# Minibinder edits against a Bacteroidota cyclic nucleotide-binding domain-containing protein

Target sequence: MPQTFATFFEKYCVLSKEAQSSLNTIATPLQLPKNEIILRQGQICRHIYWVIQGAARMYYYHDGKEVTNEFFFDRDVIADMQSLYAKKQSYFNIQLLEDCQLLAIKYSDLEKLYTQYHTIESAGRFIAIECFLEESERNRSFQMYTAKERYMRLLTQYPNILNRVSLGHIASYIGVSQIQLSRIRAQLVP

Starting minibinder: MREEFERFFDEVKRFSESGDFDGIIKALEDFLDKYGDRSNEDPFSKRFFDQMEYLLEFLRRRRS

Predicted complex (target, then binder):
Amino acid sequence: MPQTFATFFEKYCVLSKEAQSSLNTIATPLQLPKNEIILRQGQICRHIYWVIQGAARMYYYHDGKEVTNEFFFDRDVIADMQSLYAKKQSYFNIQLLEDCQLLAIKYSDLEKLYTQYHTIESAGRFIAIECFLEESERNRSFQMYTAKERYMRLLTQYPNILNRVSLGHIASYIGVSQIQLSRIRAQLVP
Amino acid sequence: MREEFERFFDEVKRFSESGDFDGIIKALEDFLDKYGDRSNEDPFSKRFFDQMEYLLEFLRRRRS
């Protein structure tokens, strides 16, 4: 089956053919090169992007250093959800890590579909709750786990990440220097 | 406070697994009512409480 924007919602609900078609209709194809910034700190996030193929990260600067908050891969939705929901300036940049094939969706168009289709609205609620839970879990991980454990958990979540994302970005995600990451990786090799 | 966050997180997770959106709304309301005045104690607390308020607003608009 071809991958479409409706496929993301079908993880959460059963959609009629009409609801599927409506979701796919608001999605606009977009191809962008590696390193493109699709949301810049200070902008209001008004679009979501569904990844057909590619990778991205959400990051900010702390004391002149990059801190990666989130990675996005194939079939993920890219957005700063707080900025999107609150219509307020984002604290983050969103940068493509590969040449990407995306679907761009204006959030206001998706909101109209929430009013038309109970199943789309229900899926939207599950998605919002899951985004909240994932952010909460990441925040708690710094309190609960060592850096080595956080690295191992990242590899479990994304088994192919070392082929797609630089060690520098991974280090900035788990909150260590590249030297510390090198030491952690050495400890994991027998 | 950590224990309160952990109980809250577990409660939201359980309600999400059962599809009980009204339960999640109630849990958010109770937590914000009890602890919301602490949102400005530090930047991490403010961000977390802001996330909770936005989720609550999102769910209330779509309450069935």

All structures and binding effects described here were predicted by computer, and none was measured.

## Helices 1 and 2, facing the target's Leu133 and Ile129

The first design changed Phe21 to Ile and Ile24 to Gln, both in binder helix 2, and predicted binding came out far weaker than for the starting sequence, which remained the incumbent. Phe21 had rested against the target's Arg125, Phe126 and Ile129, and Ile24 against Ile129. The variant could not be placed on the target with confidence. Losing a broad ring and adding a polar amide may both have hurt this largely nonpolar patch, but their effects could not be separated.

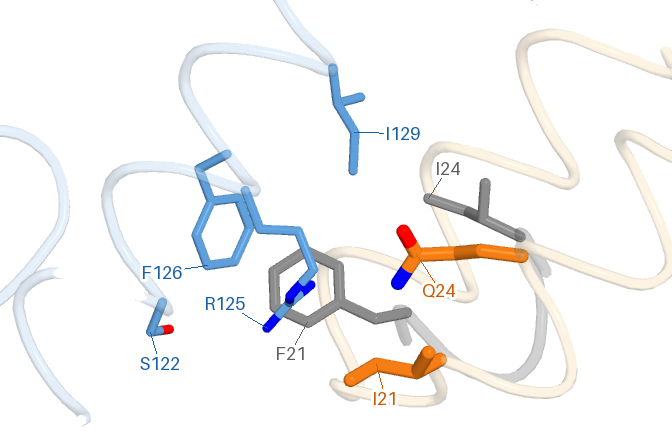
Phe21 to Ile and Ile24 to Gln near the target's Arg125, Phe126 and Ile129, with old side chains in gray, new ones in orange and target residues in blue. The close-ups each come from a single predicted structure, whose polar contacts are dashed; the discussion ignores those that don't recur across predictions.

Between the incumbent and a design with only Ile24 to Val, the better predicted binder was the variant, which became the incumbent. Valine kept the contact with the target's Ile129, and the binder's Ser16 now reached that residue too. A shorter, still nonpolar side chain may have let the helices settle closer.

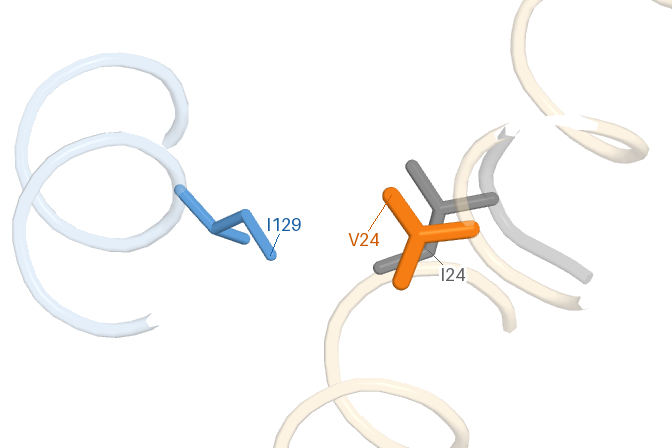
Ile24 to Val beside the target's Ile129.

With Phe9 to Ala in helix 1, the model suggested better binding, and the edit was carried forward. The ring had spanned the target's Phe132, Leu133, Ser136 and Arg140, whereas alanine only grazed Leu133. Elsewhere, the binder's Phe5 met the target's Ser136, and its Tyr54 met the target's Lys88. Despite its wide reach, the ring may have been crowding the interface.

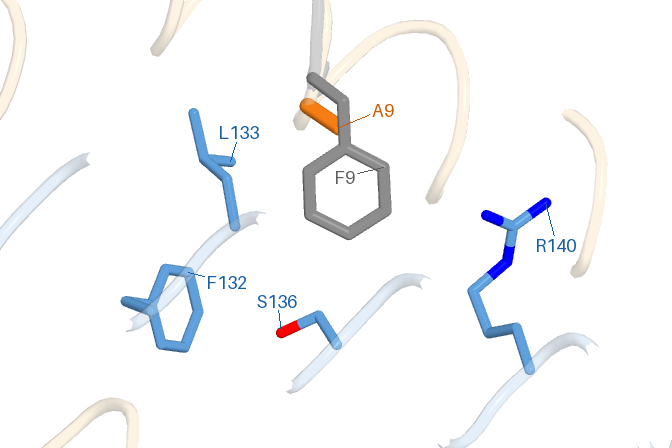
Phe9 to Ala near the target's Phe132, Leu133, Ser136 and Arg140.

With Lys13 to Pro, also in helix 1, computed binding came out far weaker, and the incumbent stayed. Proline lay against the target's Leu133, which lysine had only brushed. The binder's Phe44 gained the target's Phe142, while its Tyr54 lost Lys88. These shifts hardly explained the drop. More likely, proline distorted the helix, since it cannot donate a backbone hydrogen bond.

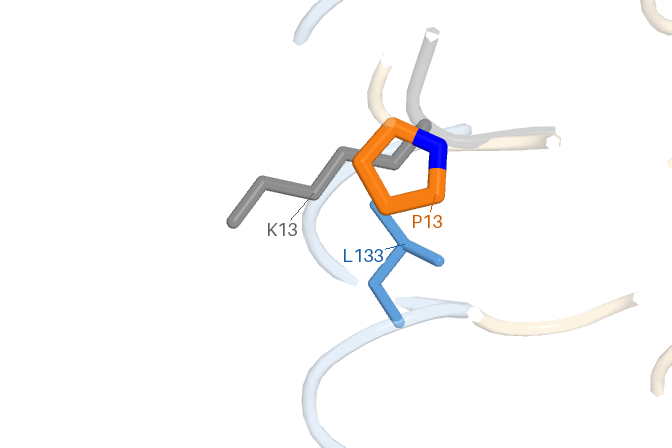
Lys13 to Pro beside the target's Leu133.

## The flanks, near the target's Tyr85 and Arg140

Of the incumbent and the Tyr54 to Ile design, the variant was predicted to bind better and took over. In helix 3, tyrosine had touched the target's Gln82, Ala86 and Lys88. Isoleucine kept the first two and exchanged Lys88 for Tyr85, while the binder's Phe44 eased away from the target's Asn139. A compact hydrocarbon side chain perhaps fitted better beside the Tyr85 ring.

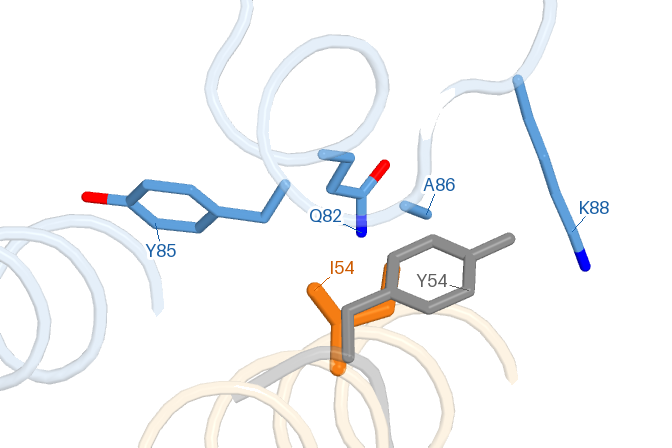
Tyr54 to Ile among the target's Gln82, Tyr85, Ala86 and Lys88.

Arg2 to Glu, at the start of helix 1, plausibly left predicted binding about the same and was not kept. Arginine had hydrogen-bonded to the backbone of the target's Gln143 and leaned on Met144. Glutamate only skimmed Arg140 and Met144, so the original contacts appeared dispensable.

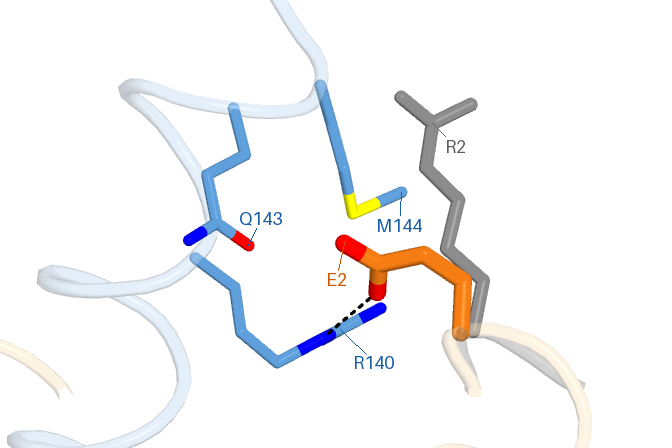
Arg2 to Glu near the target's Arg140, Gln143 and Met144.

With Glu6 to Gln, one turn along, modelled binding came out about equal to the incumbent's, and Glu6 stayed. In the incumbent, glutamate made only glancing contact with the target's Arg140 and Met144. Glutamine hydrogen-bonded to Arg140, but at the edge of the interface that bond may merely have replaced bonds to water.

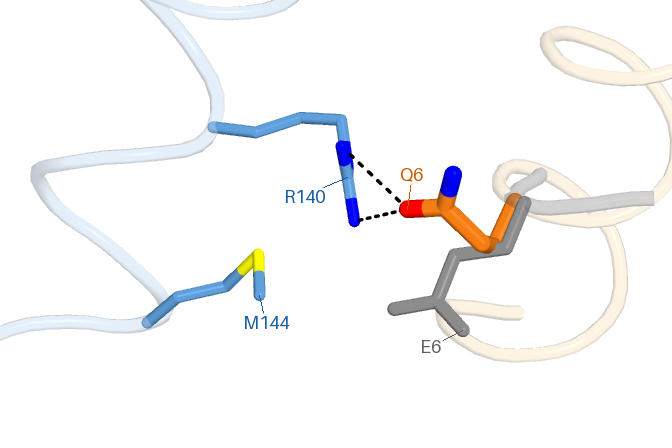
Glu6 to Gln near the target's Arg140 and Met144.

Neither the incumbent nor the Phe44 to Tyr design was the better predicted binder, so the edit was dropped. This helix 3 position went from a light touch on the target's Asn139 to fuller contact with Asn139 and Phe142. The extra contact apparently added little.

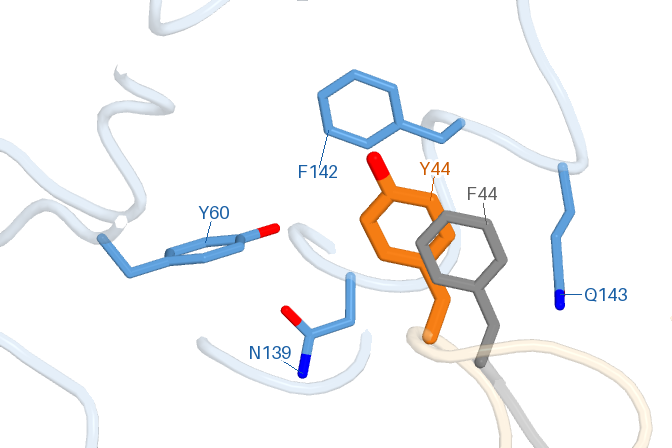
Phe44 to Tyr near the target's Tyr60, Asn139, Phe142 and Gln143.

## Helix 3 and the target's Glu121 to Arg140 stretch

With Leu55 to Val, in the middle of helix 3, the binder was expected to bind worse, and leucine was retained. Leucine had reached the target's Ala128, Ile129 and Phe132, but valine reached only Phe132. It was probably too short to fill this nonpolar site, and its branching near the backbone is also less favorable in a helix.

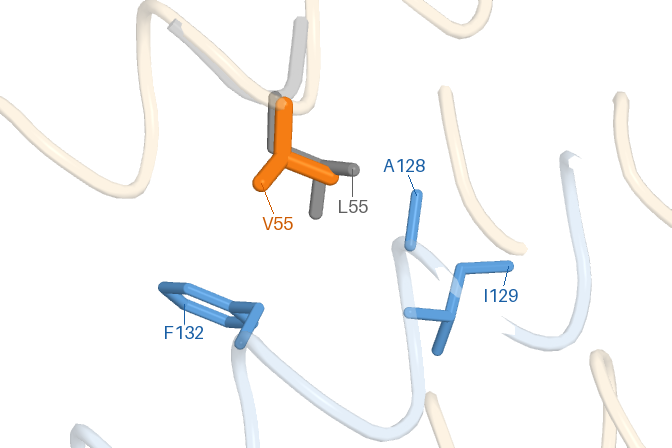
Leu55 to Val facing the target's Ala128, Ile129 and Phe132.

With Arg62 to Glu, near the end of helix 3, predicted binding came out about level, leaving the incumbent in place. Arginine had lain along the target's Tyr114, Glu121 and Arg125, with a backbone hydrogen bond to Arg125. Glutamate lost Tyr114 and brought a like charge close to Glu121, but kept the rest. The backbone bond and the positive Arg125 nearby may have made the charge reversal tolerable.

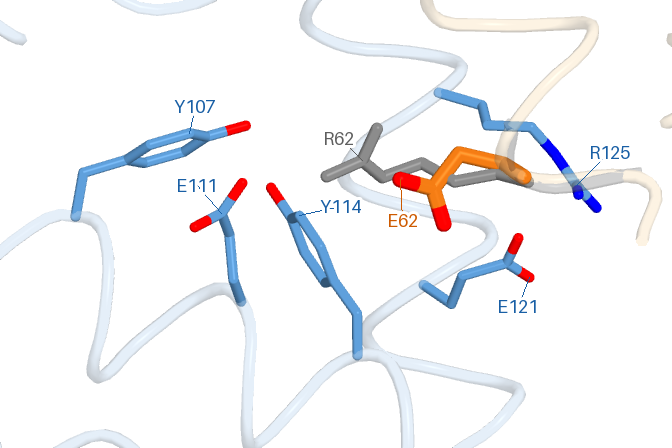
Arg62 to Glu near the target's Tyr114, Glu121 and Arg125.

The next design paired Leu55 to Gln with Arg62 to Trp, and the incumbent was by far the better predicted binder. Glutamine retained the target's Ala128 and Phe132 but lost Ile129. Tryptophan kept arginine's contacts and added the target's Glu111 and Thr115. The binder's Phe58 lost the target's Gly124, while its Asp42 and Phe44 gained a hydrogen bond to the target's Gln143 and contact with Phe142, respectively. An amide in a nonpolar site was a likely liability, though the bulky tryptophan could also have contributed. Neither edit was kept.

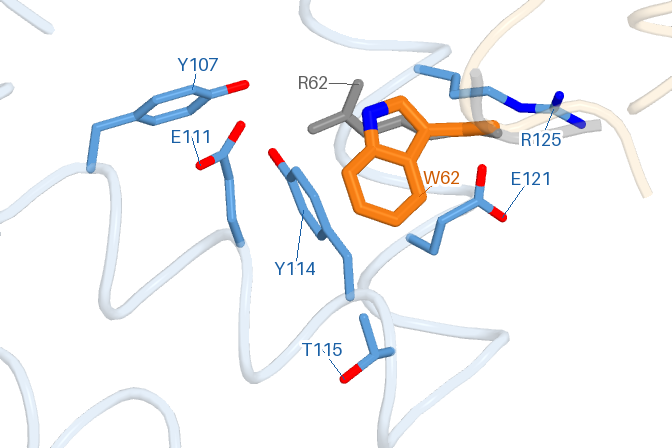
Arg62 to Trp near the target's Glu111, Tyr114, Thr115, Glu121 and Arg125.

With Phe58 to Gln and Arg61 to Gln together, the model indicated much worse binding, and both were discarded. The ring had nestled among the target's Tyr85, Gly124, Arg125 and Ala128, of which glutamine kept only Tyr85. Position 61 lost its faint contact with Tyr85 and found no lasting partner. The missing ring seemed the likelier cause, since small glycine and alanine leave room for a large side chain, but neither edit was tried alone.

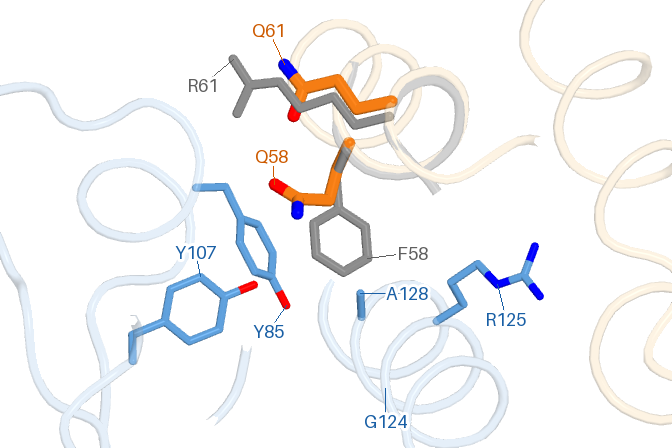
Phe58 to Gln and Arg61 to Gln near the target's Tyr85, Gly124, Arg125 and Ala128.

With Glu6 to Asp, back in helix 1, computed binding came out about equal, and the incumbent stood. Aspartate formed a salt bridge with the target's Arg140, which glutamate had only grazed, and the binder's Arg47 gained a hydrogen bond to the target's Asn69. As with glutamine here, a polar link to Arg140 seemed to be worth little.

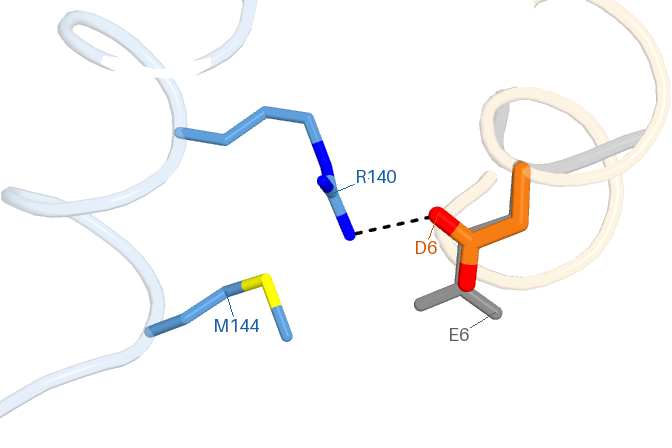
Glu6 to Asp near the target's Arg140 and Met144.

Set against the Leu59 to Lys design, the incumbent was predicted to bind far better and was retained. This helix 3 leucine had sat against the target's Arg125 and Ile129, and with lysine no reliable bound arrangement emerged. A positive charge beside an arginine and a nonpolar isoleucine was probably costly.

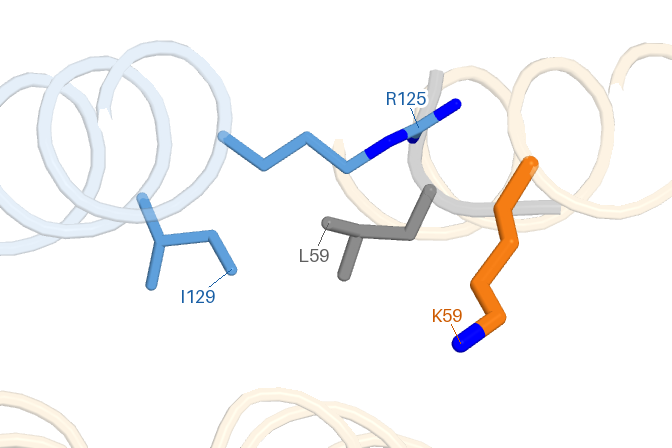
Leu59 to Lys facing the target's Arg125 and Ile129.

With Phe48 to His and Arg62 to His, both in helix 3, the design was expected to bind better and became the incumbent. Position 48 left the target's Phe132 and Ser136 to lie against Asn139 and hydrogen-bond to it. His62 preserved arginine's contacts and added a hydrogen bond to the target's Glu121. The binder's Lys13 and Phe44 also settled against the target's Leu133 and Asn139, respectively. Histidine's polar ring may have suited both sites, but neither edit could be credited alone.

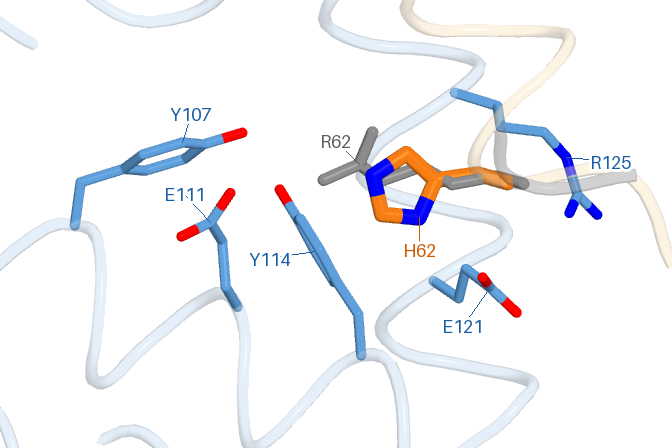
Arg62 to His near the target's Tyr114, Glu121 and Arg125.

## The whole interface

The best design overall carried Phe9 to Ala, Ile24 to Val, Phe48 to His, Tyr54 to Ile and Arg62 to His. It was predicted to bind far better than the starting minibinder, with a confidently modelled interface.

Final sequence: MREEFERFADEVKRFSESGDFDGVIKALEDFLDKYGDRSNEDPFSKRHFDQMEILLEFLRRHRS

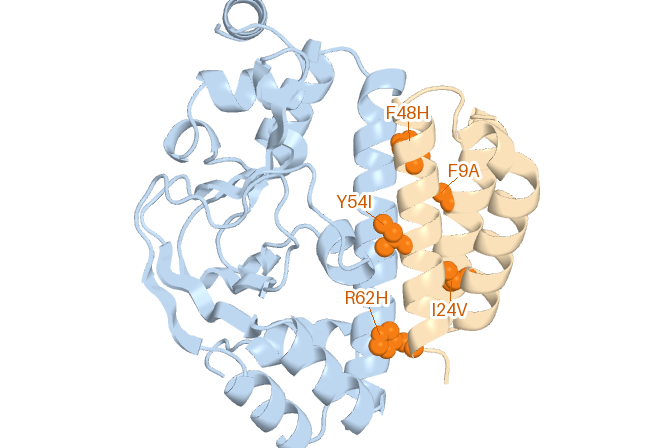
The final complex, with the target in pale blue, the binder in pale orange and side chains that differ from the start as orange spheres.

The predictions favored nonpolar cover over the target's helical surface from Gly124 to Leu133, especially around Ile129. On the binder, that meant leucine at 55 and 59, and probably aromatic rings at 21 and 58, although those were only replaced in paired edits. Phe8, Val12 and Met52 completed the cover without being varied. Smaller nonpolar residues were preferred at 9 (alanine), 24 (valine) and 54 (isoleucine). Histidines at 48 and 62 were favored as a pair, hydrogen-bonding to the target's Asn139 and Glu121.

The edits tried at binder positions 2, 6 and 44 made little predicted difference, even when they added contacts. The predictions argued against shortening Leu55, placing polar or charged side chains in the nonpolar center, and putting proline within helix 1.